The surface this nanobody covered was a mostly helical stretch near the C-terminus of a bacterial RelE/ParE family toxin, from a type II toxin-antitoxin system. Hydrophobic side chains lay there among charged and polar ones.

The target sequence: MKKLCTKWFKKWAEKALIKRSHLIEAIDNIEKGLSVADLGNNLFKIRVKRSGQGKRSGFRTIVAYRKEDRAIFLYGFGKNEKSNIEKAELHYLKKLGNDLLAIDVQQLEGFLEKQILFDLEVLK

The starting nanobody: QVQLVESGGGLVQPGRSLRLSCAASGYTLSDSAMAWYRQAPGKQRELVASILSTGLILYADSVKGRFTISRDNGKNTVYLQMNSLKPEDTAVYYCNVILRDYWGQGTQVTVSS

Predicted starting complex, target first:
């Protein structure tokens, strides 16, 4: 199972001080059906823990997920910044997620090499 | 019902150019994720270039800087411009609609002196 994120998400998560371990835990929660909203088209809205005090709230993230294949963090936001994702944003993310779940191993390796996608389990 | 037809292949000398076309019928290619693959005799099919529905483009390292993928929505066609051709580019070239796994029959490209 590949655990990935987009370049945009990587930069956003770094600014939000989200630990990689929390992103990986959030993917495991999808498989357990915990804190997950199914958005259709293999997209899921999942919660990711916030570091520091106030562990009650966290971030909302959008993940493209196919069991035993790959999980890709596409988008994220804080609850205090935005109550929910906009319809136009979701439409774009469904297109992106569908593509990224459908690409073959050669294409996936190419996107990793070009730093369009990043592997969450590989340092840097 | 859906057909993808590749064309533009042929025999050319090293250093020359070819432009491959992939025309679709029964399916609209605008906003579709598309790829070009090639297969040389006795070798596995390999990715050459792709263009995703969001506009992201990927090239194989072996063709980067020499090949360009593009599309013309008005003609429902995807192109592969192949410049500075090498003998190693000799293969059957196939176009593919990624999300639907539609494939054409292929067009032969032979680069030989």
């Amino acid at each position: 199972m590949k655990k990935l994120c987009t370049k945009w998400f990587k930069k956003w998560a770094e600014k939000a001080l989200i630990k990689r371990s929390h992103l990986i835990e959030a993917i495991d929660n999808i498989e357990k059906g915990l804190s997950v909203a199914d958005l259709g088209n293999n997209l899921f809205k999942i919660r990711v823990k916030r570091s520091g005090q106030g562990k009650r709230s966290g971030f909302r993230t959008i993940v493209a997920y196919r069991k035993e294949d790959r999980a890709i963090f596409l988008y994220g936001f804080g609850k205090n910044e935005k109550s929910n994702i906009e319809k136009a944003e979701l439409h774009y993310l469904k297109k992106l997620g569908n593509d990224l779940l459908a690409i073959d191993v050669q294409q996936l390796e190419g996107f990793l090499e070009k730093q369009i996608l990043f592997d969450l389990e590989v340092l840097k | 019902q859906v057909q993808l037809v590749e064309s533009g292949g042929g025999l050319v000398q090293p250093g020359r150019s070819l432009r491959l076309s992939c025309a679709a019928s029964g399916y609209t290619l605008s906003d579709s994720a598309m790829a070009w693959y090639r297969q040389a005799p006795g070798k596995q099919r390999e990715l050459v270039a792709s263009i995703l529905s969001t506009g992201l483009i990927l090239y194989a390292d072996s063709v980067k800087g020499r090949f360009t993928i593009s599309r013309d929505n008005g003609k429902n066609t995807v192109y592969l411009q192949m410049n500075s051709l090498k003998p190693e580019d000799t293969a059957v070239y196939y176009c593919n609609v990624i999300l639907r796994d539609y494939w054409g029959q292929g067009t032969q490209v032979t680069v030989s002196s």

All structures and outcomes here were predicted by computer, and none was tested experimentally. Numbering runs sequentially along each chain and follows no antibody scheme.

At the start, the binder's CDR2 loop lay across target residues from Tyr92 to Lys114, while CDR3 touched the target's Asn98 and Ala102. The framework added hydrogen bonds to the target's Asp104 and Gln106. Each step made one replacement in the working design, the best one so far.

## Step 1: Leu56 to Ile

In CDR2, Leu56 rested against the target's Phe111 and was replaced by Ile. Predicted affinity rose sharply, and this became the working design. Ile56 still touched Phe111, and the binder's Tyr37 gained a hydrogen bond to the target's Gln107. Moving the side-chain branch nearer the backbone may have let the interface settle differently.

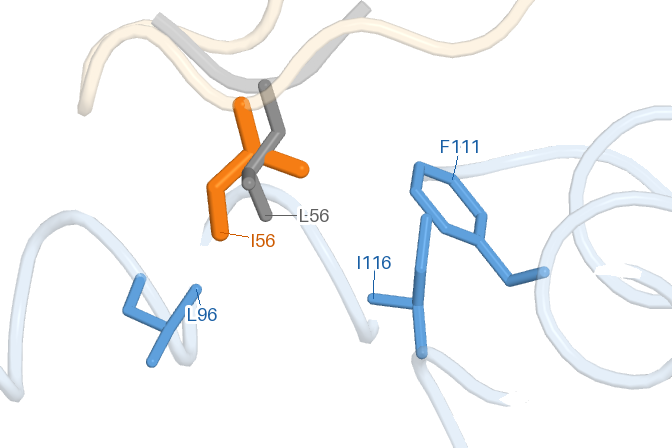
Leu56 to Ile, with the old side chain in gray, the new one in orange, and the target's Leu96, Phe111 and Ile116 in blue. The close-ups each come from a single predicted structure, whose polar contacts are dashed; the discussion ignores those that don't recur across predictions.

## Step 2: Leu58 to Ile

The same replacement came next at CDR2's Leu58, which lay against the target's Gln107, Gly110 and Phe111. The predicted effect was strongly negative, so Leu58 stayed. No reliable binding arrangement emerged. Glycine lets a neighbor approach a helix closely, and isoleucine's shape may have suited that spot poorly.

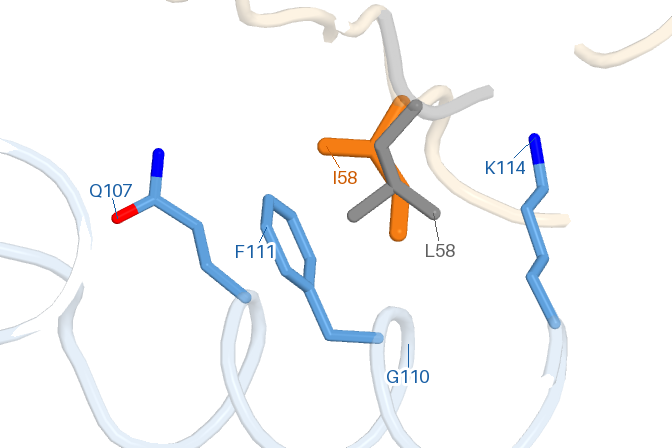
Leu58 to Ile, beside the target's Gln107, Gly110 and Phe111.

## Step 3: Leu58 to Asn

Asparagine, similar in outline but polar, then replaced Leu58 against the same target helix. This was computed to be highly unfavorable and was dropped. Its contacts were uncertain, but an amide would probably be costly to bury beside the target's Phe111.

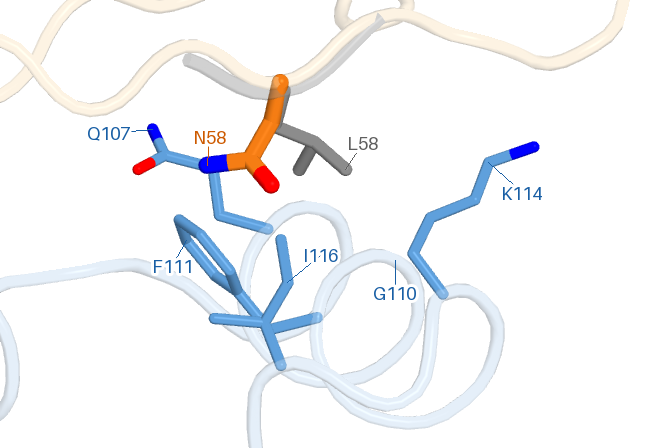
Leu58 to Asn, overlaid on the earlier design's pose near the target's Gln107, Gly110 and Phe111.

## Step 4: Leu52 to Phe

Leu52 of CDR2, touching the target's Asp99 and Phe111, became Phe. Predicted affinity fell steeply, and leucine was retained. The binder could not be placed with confidence, perhaps because the rigid ring needed more room than the site offered.

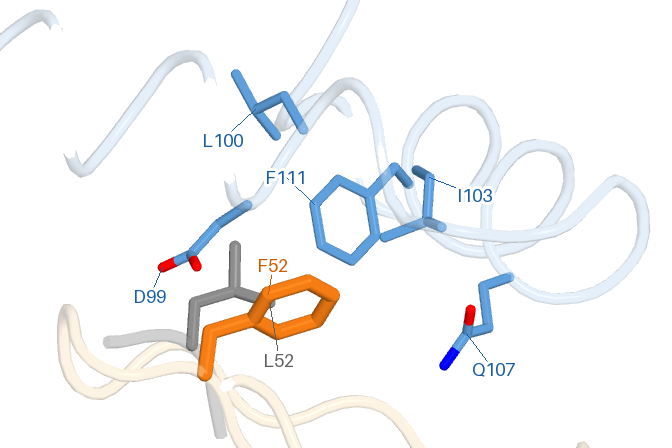
Leu52 to Phe, among the target's Asp99, Ile103 and Phe111.

## Step 5: Ile98 to Trp

In CDR3, Trp replaced Ile98, which contacted the target's Ala102. The predicted effect was large and negative, leaving the working design unchanged. The complex was too uncertain to read, though tryptophan may have been too bulky for this close approach.

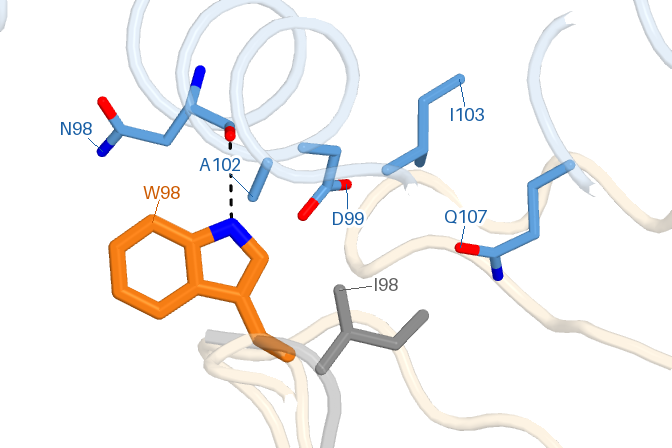
Ile98 to Trp, near the target's Asn98, Ala102 and Ile103.

## Step 6: Thr54 to Lys

CDR2's Thr54 sat against the target's Tyr92, Lys95 and Leu96. Replacing it with Lys was computed to be very unfavorable, and the variant was set aside. No dependable pose resulted. A long, positive side chain could have crowded the site and repelled Lys95.

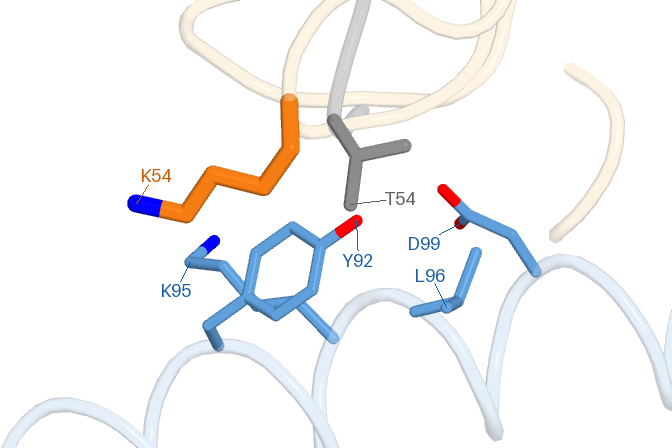
Thr54 to Lys, with the target's Tyr92, Lys95 and Leu96.

## Step 7: Leu58 to Ser

The binder's Leu58, over the target's Gln107, Gly110 and Phe111, was shortened to Ser. Predicted affinity fell a long way, so leucine remained. The binder's position became uncertain, plausibly because a small polar residue left the patch uncovered.

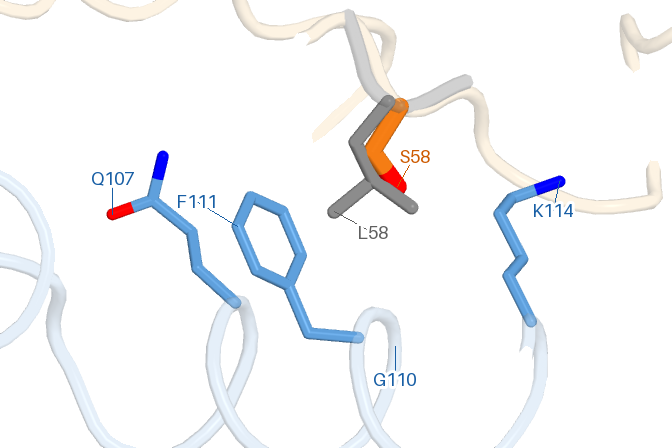
Leu58 to Ser, facing the target's Gln107, Gly110 and Phe111.

## Step 8: Ile56 to Arg

Arg took the place of the binder's Ile56, next to the target's Phe111. With a strongly negative predicted effect, it was not kept. There were no trustworthy contacts to inspect, but a long, charged group probably suited this hydrophobic patch less than either Leu or Ile.

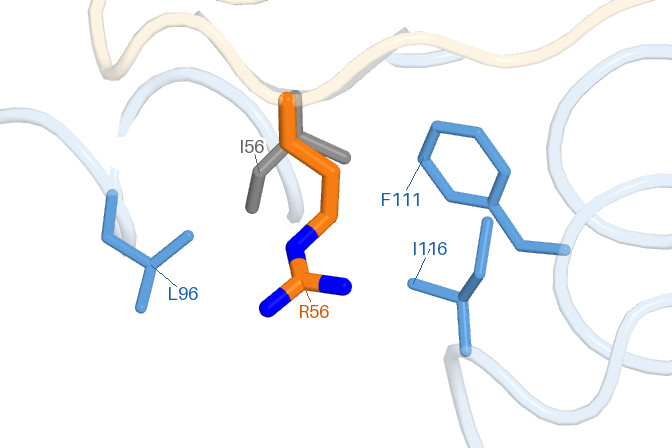
Ile56 to Arg, by the target's Leu96, Phe111 and Ile116.

## Step 9: Ile98 to Tyr

CDR3's Ile98, resting on the target's Ala102, was changed to Tyr. Predicted affinity fell, and isoleucine stayed. Tyr98 still touched Ala102, so the contacts alone did not explain the loss. Together with the larger penalty for Trp, it suggested limited room for aromatic rings.

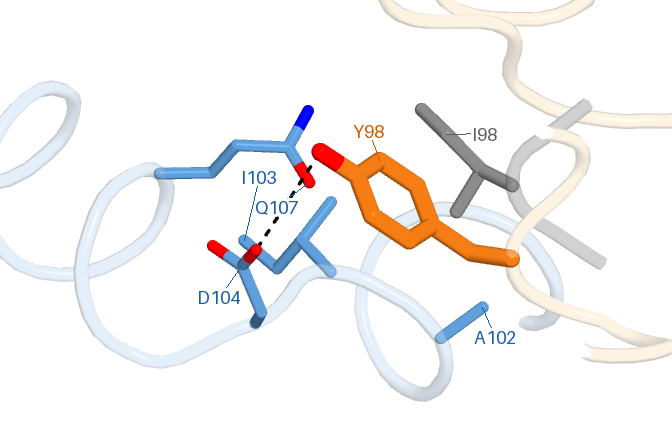
Ile98 to Tyr, alongside the target's Ala102, Ile103 and Asp104.

## Step 10: Arg100 to Glu

Arg100 in CDR3 had no consistent contact with the target, and replacement by Glu reversed its charge. This was computed to be unfavorable and was discarded. Glu100 made no lasting contact either, but the binder's Asp61 lost its salt bridge to the target's Lys114, suggesting an indirect effect on how the binder sat.

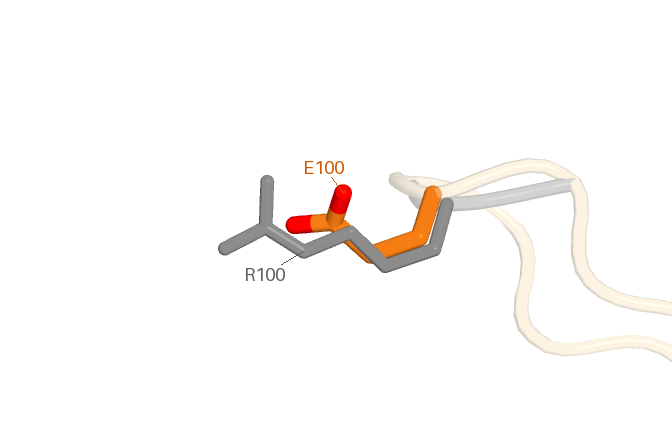
Arg100 to Glu, with no target residue close enough to draw.

## Step 11: Leu58 to Tyr

Tyr was tried in place of the binder's Leu58, on the target's Gln107, Gly110 and Phe111. A large fall in predicted affinity left the working design as it was. No convincing complex formed in the prediction, possibly because the ring held CDR2 away from the helix.

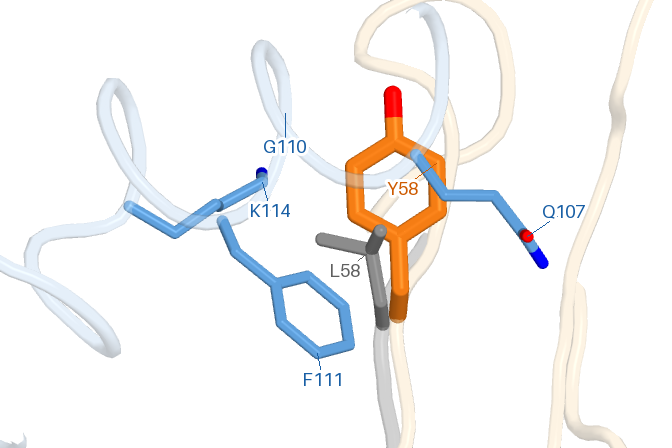
Leu58 to Tyr, next to the target's Gln107, Gly110 and Phe111.

## Step 12: Ser53 to Glu

Ser53 in CDR2, which made backbone and side-chain hydrogen bonds with the target's Asp99, became Glu. The predicted effect was severely negative, and serine was kept. The pose was unresolved, but exchanging a hydroxyl donor for a negative charge beside Asp99 would likely turn attraction into repulsion.

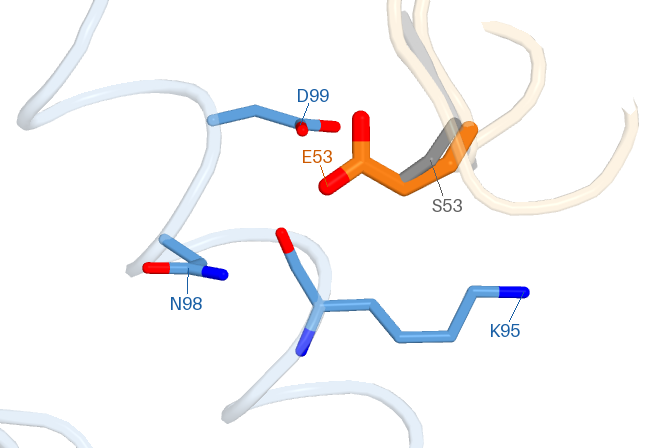
Ser53 to Glu, laid onto the earlier design's pose by the target's Lys95, Asn98 and Asp99.

## Step 13: Leu52 to Lys

Lys replaced the binder's Leu52 between the target's Asp99 and Phe111. It was computed to be strongly unfavorable and went no further. No reliable placement was found. Although lysine can pair with aspartate, this result and the one for Phe suggested a need for a nonpolar side chain of moderate size.

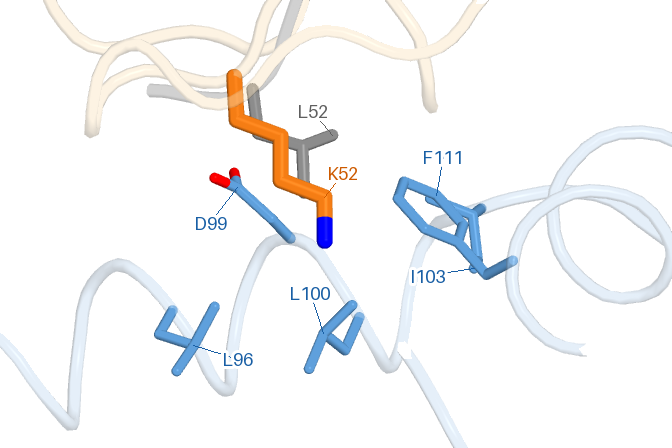
Leu52 to Lys, superimposed on the earlier design's pose with the target's Asp99, Leu100 and Phe111.

## Step 14: Thr54 to Val

The binder's Thr54, against the target's Tyr92, Lys95 and Leu96, became Val, trading a hydroxyl for a methyl. The predicted effect was positive, and Val54 joined the working design. It touched the same residues. Unlike lysine, valine kept threonine's shape, and it probably matched the surrounding hydrocarbon better.

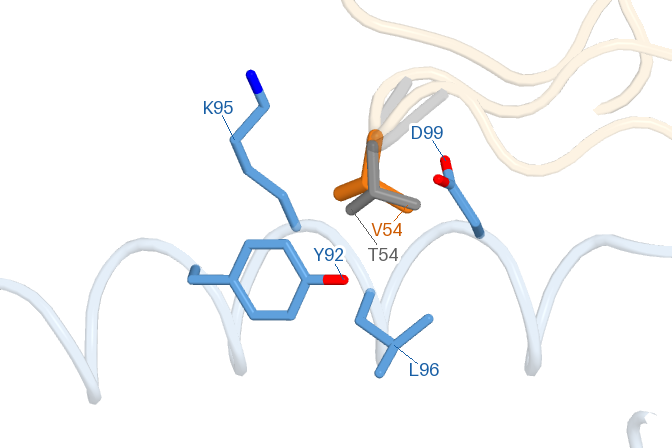
Thr54 to Val, among the target's Tyr92, Lys95 and Leu96.

## Step 15: Met34 to Val

In CDR1, Met34 had no persistent target contact and was replaced by Val. Predicted affinity rose, and the replacement was carried forward. Val34 did not consistently touch the target either, but its neighbor Ala33 now lay against the target's Asp99 and formed a backbone hydrogen bond with it. The binder's Ile98 exchanged the target's Gln107 for Ile103, while its Ile56 lost touch with the target's Phe111. Position 34 usually faces a nanobody's core, so a smaller residue may have shifted the loops from within.

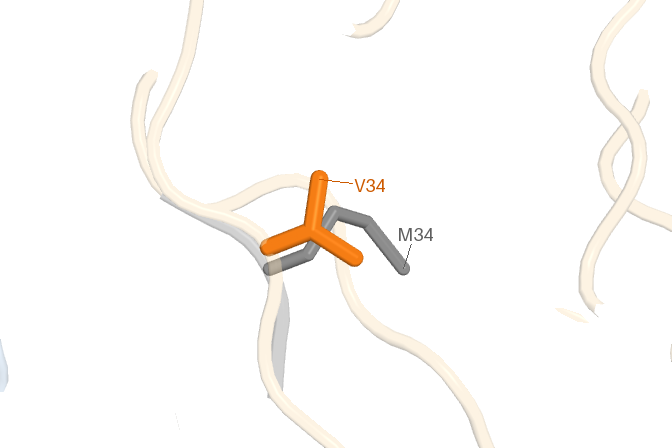
Met34 to Val, with no target residue near enough to be shown.

## Step 16: Leu58 to Met

Met replaced the binder's Leu58, which still touched the target's Gln107, Gly110 and Phe111. The predicted effect was negative, and leucine stayed. Met58 kept Gly110 and Phe111 but reached the target's Lys114 instead of Gln107, and the binder's Tyr37 lost its hydrogen bond to Gln107. Flexible, nonpolar methionine may have imitated leucine better than Ile, Asn, Ser or Tyr did, though imperfectly.

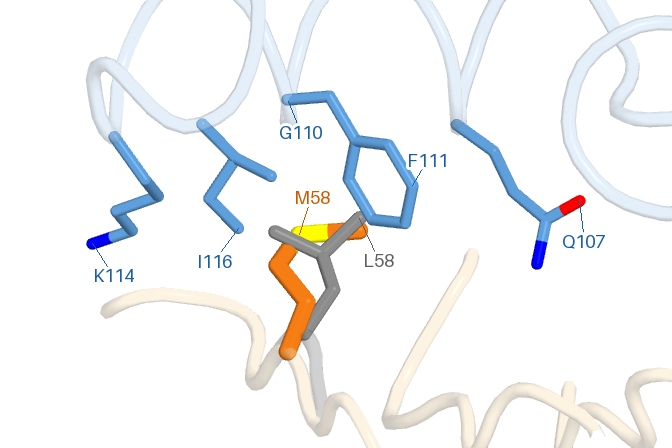
Leu58 to Met, near the target's Gln107, Gly110, Phe111 and Lys114.

## What the predictions favored

The best design combined Leu56 to Ile, Thr54 to Val and Met34 to Val. Its predicted affinity was far above that of the starting nanobody, and its interface was modelled with confidence.

Its sequence: QVQLVESGGGLVQPGRSLRLSCAASGYTLSDSAVAWYRQAPGKQRELVASILSVGIILYADSVKGRFTISRDNGKNTVYLQMNSLKPEDTAVYYCNVILRDYWGQGTQVTVSS

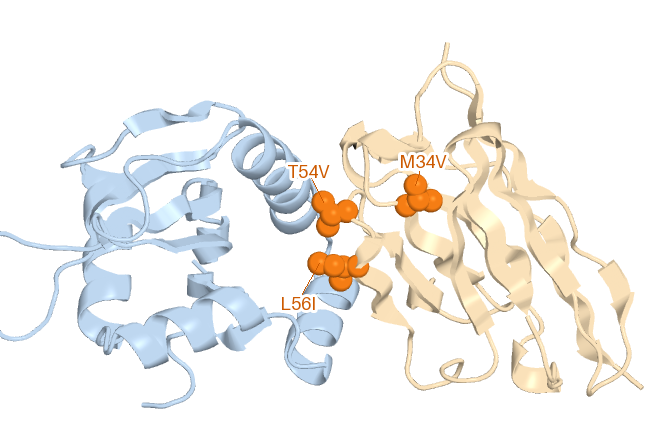
The final complex, with the target pale blue, the binder pale orange, and the changed side chains Val34, Val54 and Ile56 as orange spheres.

Against this target, the predictions favored closely fitting aliphatic side chains in CDR2. Leu52 lay on the target's Asp99 and Phe111, and Val54 on its Tyr92, Lys95 and Leu96. Ile56 ended against the target's Ile116, and Leu58 covered its Gln107, Gly110 and Phe111. Shape appeared to matter as well as hydrophobicity, since Ile was preferred at position 56 and Leu at 58. In CDR3, Ile98 suited the target's Ala102 and Ile103.

Polar contacts surrounded this packing. The binder's small Ser53 and Ala33 hydrogen-bonded to the target's Asp99, with Val34 favored just beside Ala33. The binder's Tyr37, Arg45, Leu47 and Ser50 bonded to the target's Asp104, Gln106 and Gln107 between them, and its Asp61 paired with the target's Lys114, although those binder positions were never varied.

The predictions disfavored aromatic rings at binder positions 52, 58 and 98, and polar residues at 58. They also argued against long positive side chains at 52, 54 and 56, an acid at 53, and charge reversal at Arg100.